Engineer: An exposed phenylalanine sits amid this site on a pentatricopeptide repeat-containing protein from Saliceae, the target of a 64-residue minibinder.

Target: MPDRNGVTWACLISGYTRNGMPENACGVLKEMIFEGFLPNRFAFGSAIRACQESELCGIQLGMQIHGLILKSPYANDASLCNVLISMYGKYLGYIDHARSVFDEIEIRNSISWNSIVSVYSQRGDAASCFELFSSMQTTNSDACEN

Starting binder: SRRARLIADSRAILHRANPGWTDEQADDWIDYDVDVFAAGNSDDEETADIALELFYEALVEEAA

Here is the predicted structure of the unmutated complex.
Amino acid sequence: MPDRNGVTWACLISGYTRNGMPENACGVLKEMIFEGFLPNRFAFGSAIRACQESELCGIQLGMQIHGLILKSPYANDASLCNVLISMYGKYLGYIDHARSVFDEIEIRNSISWNSIVSVYSQRGDAASCFELFSSMQTTNSDACEN
Amino acid sequence: SRRARLIADSRAILHRANPGWTDEQADDWIDYDVDVFAAGNSDDEETADIALELFYEALVEEAA
Repeated sequence: MPDRNGVTWACLISGYTRNGMPENACGVLKEMIFEGFLPNRFAFGSAIRACQESELCGIQLGMQIHGLILKSPYANDASLCNVLISMYGKYLGYIDHARSVFDEIEIRNSISWNSIVSVYSQRGDAASCFELFSSMQTTNSDACEN
Repeated sequence: SRRARLIADSRAILHRANPGWTDEQADDWIDYDVDVFAAGNSDDEETADIALELFYEALVEEAA
């Protein structure tokens, strides 16, 4: 049997996610940790994606994975934060969680901005979208001067 | 093109990690994870290109 490494673990998790099996994806993530492998951005990202696509268990499992990310070396990774914004934004009671994740990103990219704007846009909150667009223009202007 | 180069390099890494994979399996995984890095927005070409760069950097780091 082939030895498992971080890439092969991530491939297993994404396989379960693509087949709509979020609890199995989370189970593989936990097994990865038990076997002594640190979850990578692929493993976390796939598991979060599975949570936002689940009809049976989404937000509670996603919050557990968020907690695991916070204990990992990737706590401030923009790509994982962007996936978390998208996940929280799918749930009406969790818009503030999505905004908190966005606010805590140290170095935002265009995906970060598009993700949080999409959360408010889908809710029809034009005022928040306008404020975010204004903030984006100010930030990009400062970055572009470098 | 740079897009084609990043995909080809990613495919090579995935084949080394998964010797039994076809090119189709590697490409499917790349497409899926690029969309994850795009936070579900890989339909937008500009977003997909940014996500591909981030995906590739993470893949190289993990394979190291």

Analyst: The structures and binding outcomes are all computed, so they are plausible estimates rather than measurements.

Engineer: Does the first round, W29F with L54Y, improve binding?

Analyst: Yes, an improvement is predicted, and both substitutions carry forward. In binder helix 2, Phe29 loses tryptophan's hydrogen bond to target Ser14 but keeps its packing and adds Ala10. In helix 3, where leucine made little contact, Tyr54 lies against target Arg41, Asp77 and Ser79, hydrogen-bonding to Asp77. Either change could be responsible.

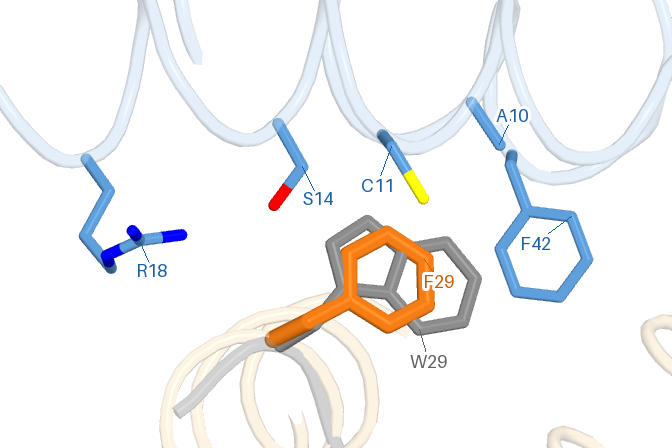
W29F near target Cys11, Ser14 and Phe42, with the old side chain gray, the new orange and the target blue. Only one of the repeated predictions is pictured each time, with dashes for its possible hydrogen bonds; the text goes by what most predictions agree on, which may be fewer bonds.

Engineer: What's the binding outcome of F37I with A63V?

Analyst: A predicted reduction, so neither stays. In binder helix 2, Phe37 rests on target Arg41 and Phe42, which the shorter isoleucine seems unable to reach. Binder position 63 only grazes the target either way.

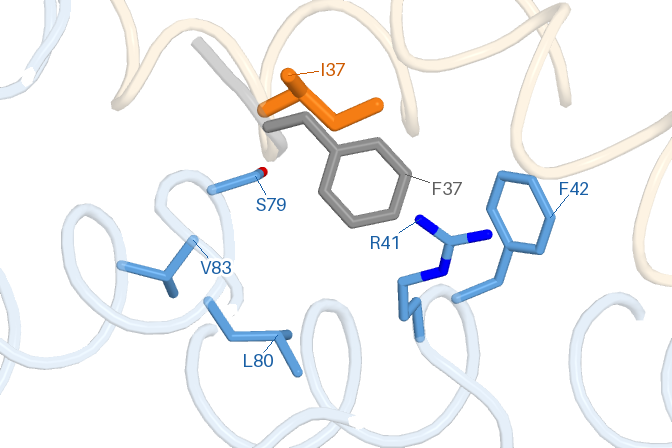
F37I near target Arg41, Phe42 and Ser79.

Engineer: With F55V and A58G, does the binder become less sticky?

Analyst: No, it is predicted to become stickier, and both are kept. In binder helix 3, Val55 still meets target Phe42, while Gly58 largely gives up alanine's contact with Arg41 and Phe42. Binder Phe37 gains target Gly45, Leu80 and Val83, so smaller side chains may let the binder settle closer.

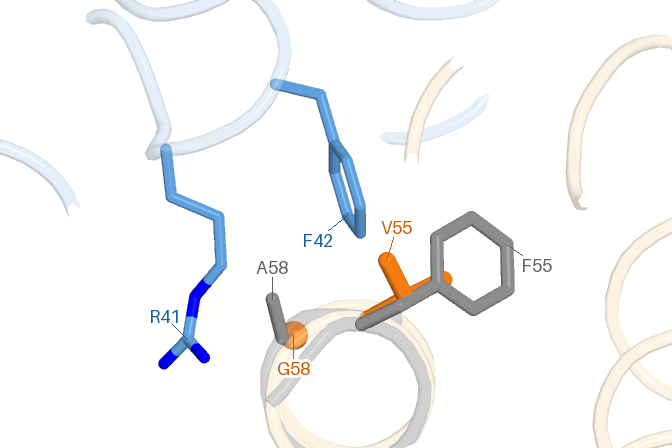
F55V and A58G beside target Arg41 and Phe42.

Engineer: Is binding lower or higher after W21I with E62T?

Analyst: Neither; it is modelled as essentially the same, and the pair is set aside. Binder loop residue 21 loses target Cys11, and Thr62 loses glutamate's hydrogen bond to target Asn40. New hydrogen bonds elsewhere, to target Asn5 and Tyr74, may compensate.

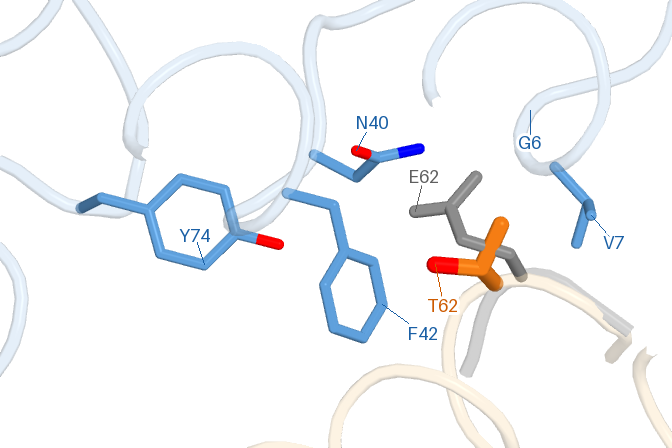
E62T near target Gly6, Val7 and Asn40.

Engineer: Is L14F with Y54F an improvement?

Analyst: No, a large predicted regression. Binder Phe54 packs as tyrosine did but lacks the hydroxyl that bonds to target Asp77, possibly leaving that carboxylate without a partner. Binder Phe14, in helix 1, adds bulk against target Val7 and Cys11 and could share the blame.

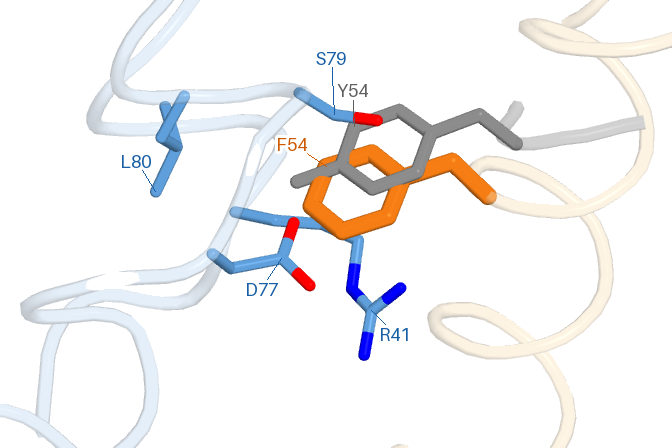
Y54F near target Arg41, Asp77 and Ser79.

Engineer: What comes of Y32F with G58A?

Analyst: No meaningful shift is predicted, so neither is adopted. In binder helix 2, Phe32 retains target Ser14, Thr17, Arg18 and Arg49 and adds Ser46. Binder Ala58 regains target Phe42, suggesting that a methyl group still fits there.

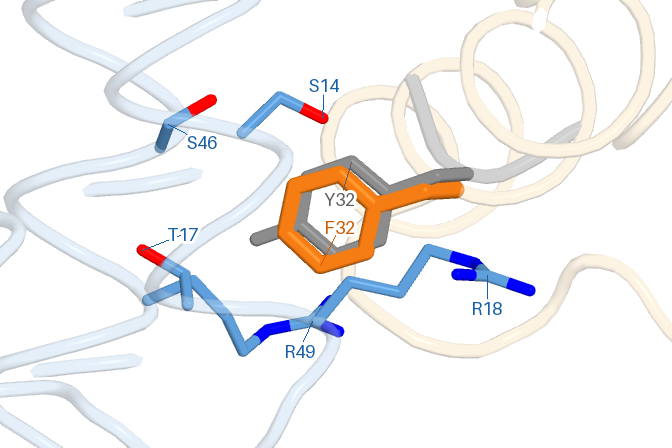
Y32F among target Ser14, Thr17, Arg18, Ser46 and Arg49.

Engineer: Does D33N make the binder less sticky?

Analyst: No, stickier by prediction, making this the best design so far. Both side chains sit in binder helix 2 against target Phe42, and a neutral amide probably suits that ring better than a carboxylate. Contacts also shift elsewhere: binder Ala17 gains a backbone hydrogen bond to target Asn5, while binder Leu14 and Trp21 reach target Val7.

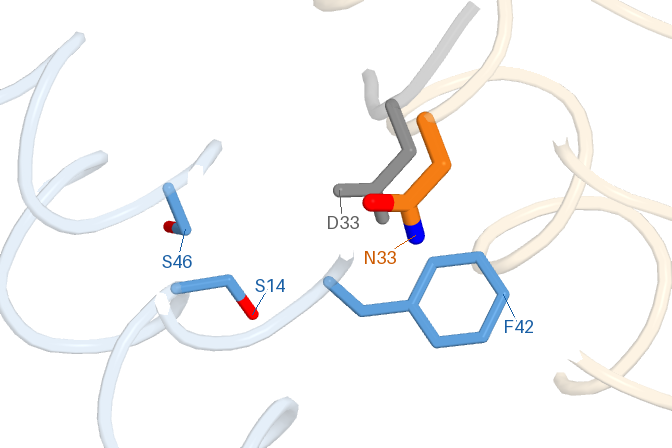
D33N near target Ser14, Phe42 and Ser46.

Engineer: Is binding lower or higher after N33M with G58Q?

Analyst: Much lower, as modelled. Binder Met33 still meets target Phe42, and Gln58 adds packing and a hydrogen bond to target Arg41. Yet hydrogen bonds to target Asn5 and Ser46 disappear. The longer side chains may nudge the binder out of position.

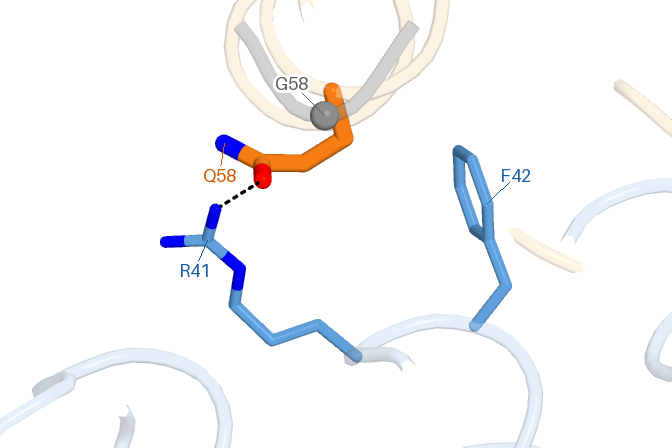
G58Q beside target Arg41 and Phe42.

Engineer: Does F29V improve binding?

Analyst: No, a regression is predicted. Binder Phe29 spans target Val7, Cys11 and Phe42, whereas valine meets only Ser14. It appears too small to cover that hydrophobic patch.

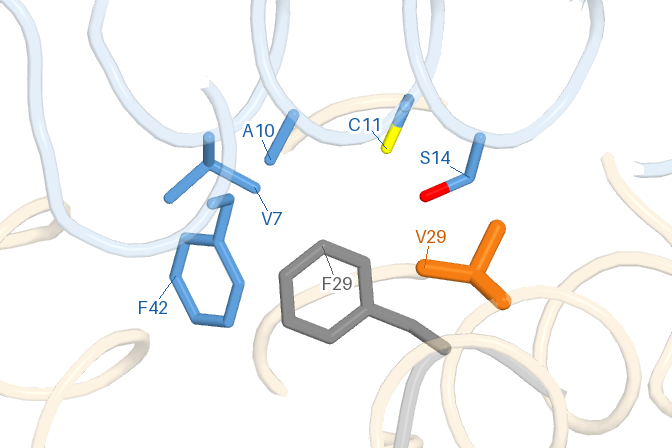
F29V near target Val7, Cys11, Ser14 and Phe42.

Engineer: What's the outcome of Y54W with E57F?

Analyst: A reduction in predicted binding. Binder Trp54 moves toward target Asn109 and Ile111, abandoning the hydrogen bonds to Asp77 and Arg41. Nearby, binder Phe57 loses glutamate's salt bridge to target Arg41 and finds no lasting contact. Extra aromatic surface seems a poor replacement for these polar pairings.

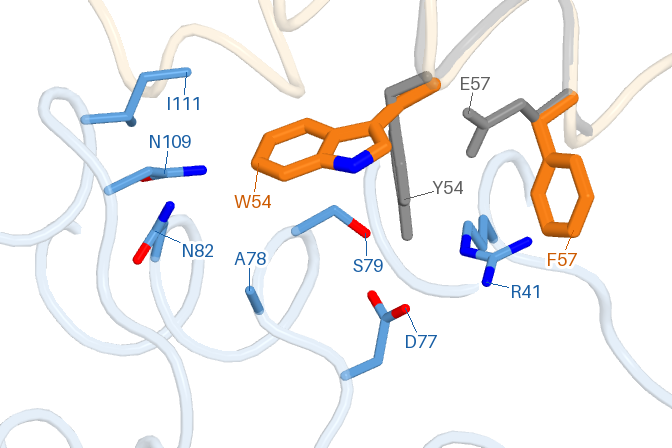
Y54W and E57F near target Arg41, Asp77, Asn109 and Ile111.

Engineer: With F37Y and Y54R, is the binder less sticky?

Analyst: Yes, far less sticky in the prediction. Binder Tyr37 hydrogen-bonds to the backbone of target Arg41 and Phe42 but leaves Gly45, Leu80 and Val83. Binder Arg54 loses target Asp77, despite their opposite charges, and only brushes Ser79. Either loss could matter.

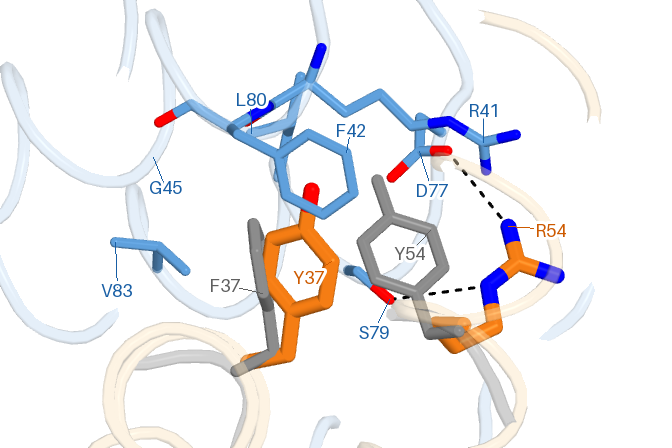
F37Y and Y54R near target Arg41, Phe42, Asp77 and Ser79.

Engineer: Is binding lower or higher after F29A with D35Q?

Analyst: Lower, as computed. Binder Ala29 lets go of the target's hydrophobic patch, echoing valine. Further along helix 2, Gln35 loses aspartate's salt bridge and backbone hydrogen bond to target Arg49. This round cannot separate the two costs.

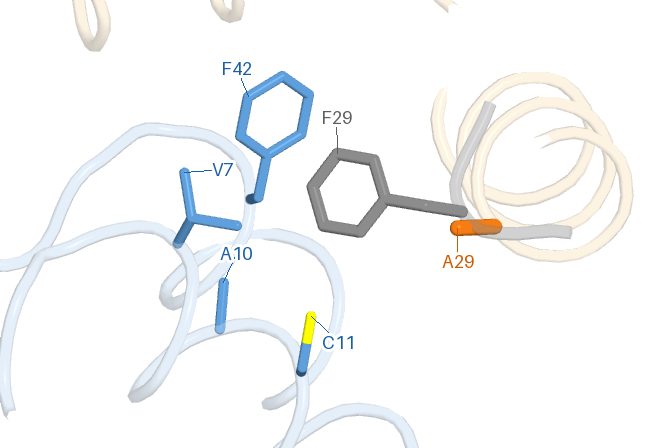
F29A near target Val7, Cys11 and Phe42.

Engineer: Is A39S an improvement?

Analyst: No; predicted binding is neither better nor worse, so alanine stays. Either residue in this binder loop only skims target Ser86, Ile111 and Ser115, and the added hydroxyl finds no firm partner.

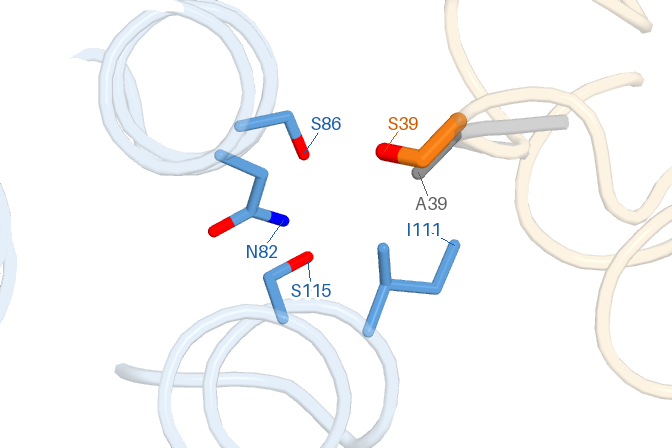
A39S near target Asn82, Ser86, Ile111 and Ser115.

Engineer: What's the outcome of Y32W with G40D?

Analyst: No meaningful predicted shift, and neither carries forward. Binder Trp32 keeps a hydrogen bond to target Ser46 and adds packing with Thr17 and Arg49. Binder loop residue Asp40 gains a hydrogen bond to target Gln52. The contacts don't explain why these additions bring no benefit.

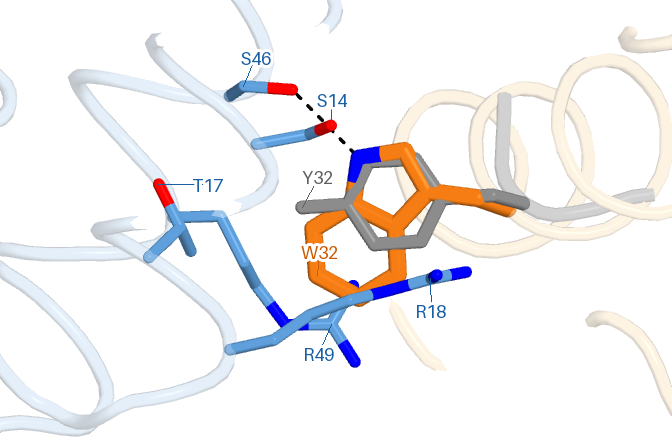
Y32W among target Ser14, Thr17, Arg18, Ser46 and Arg49.

Engineer: Do Y32T and E62H make the binder less sticky?

Analyst: Yes, it is expected to be less sticky. Binder Thr32 scarcely reaches target Ser14 and Arg18 and loses the bond to Ser46. Binder His62 touches target Asn40 without glutamate's hydrogen bond. Losing that bond was tolerated earlier, so the missing ring is the likelier cause.

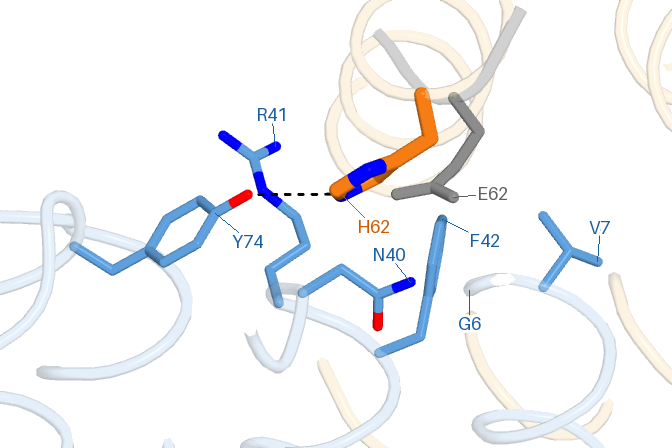
E62H near target Gly6, Val7 and Asn40.

Engineer: Is binding lower or higher after Y32D with N33I?

Analyst: Lower, by prediction. Binder Asp32 trades tyrosine's bond to target Ser46 for one to Ser14 and a salt bridge with Arg18, while binder Ile33 stays against target Phe42. Polar contacts may not replace the ring, or isoleucine may fit poorly.

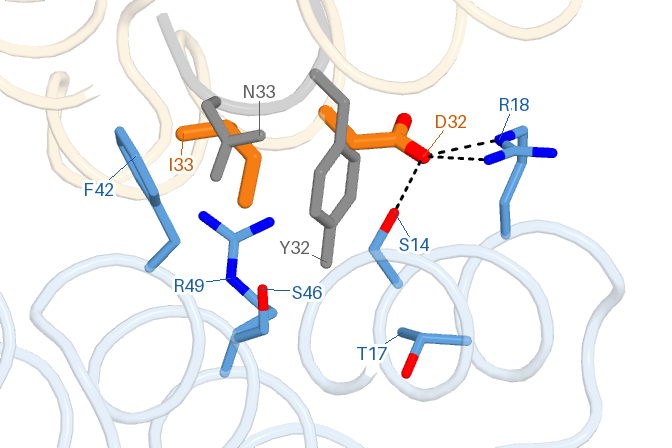
Y32D and N33I near target Ser14, Arg18, Phe42 and Ser46.

Engineer: Does E57Q improve binding?

Analyst: No; it is modelled as neither better nor worse, so glutamate stays. Binder Gln57 loses the salt bridge to target Arg41, perhaps cheaply because binder Glu61 also pairs with that arginine.

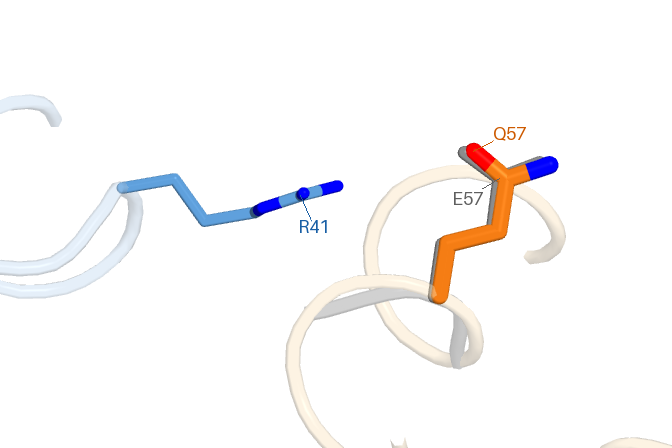
E57Q beside target Arg41.

Engineer: Which design ranks best overall?

Analyst: The one carrying W29F, D33N, L54Y, F55V and A58G. Its predicted binding is far better than the start's, and its interface is modelled with confidence.

Final binder: SRRARLIADSRAILHRANPGWTDEQADDFIDYNVDVFAAGNSDDEETADIALEYVYEGLVEEAA

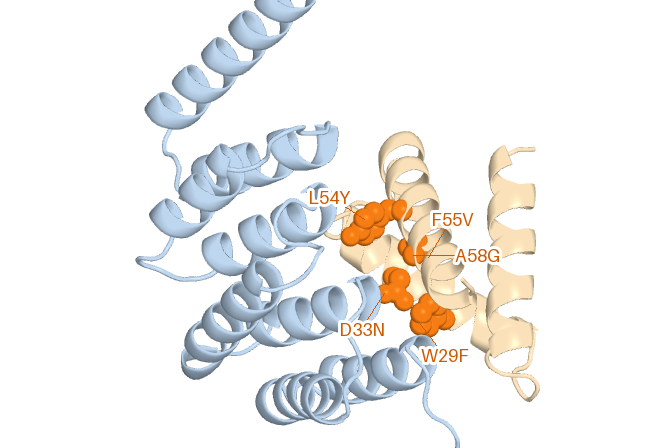
The final complex, with the target pale blue, the binder pale orange and the substituted side chains as orange spheres.

Engineer: What does this target want from a binder?

Analyst: The predictions favor aromatic side chains on the binder, each matched to its own patch. Phe29 covers target Val7, Cys11 and Phe42, Phe37 reaches target Leu80 and Val83, and Tyr54 offers its hydroxyl to target Asp77. Binder position 32, beside target Ser14 and Arg18, accepts tyrosine, phenylalanine or tryptophan.

Around target Phe42, they favor neutral Asn33 on the binder and a compact helix 3 face, with Val55 and either glycine or alanine at 58. Binder acids pair with target Arg41 and Arg49, though Glu57's charge looks dispensable.

They argue against shrinking binder positions 29, 32 or 37, replacing Tyr54, or putting long side chains at 33 and 58. Much of that rests on paired substitutions, so the evidence is most direct for Asn33 and Phe29.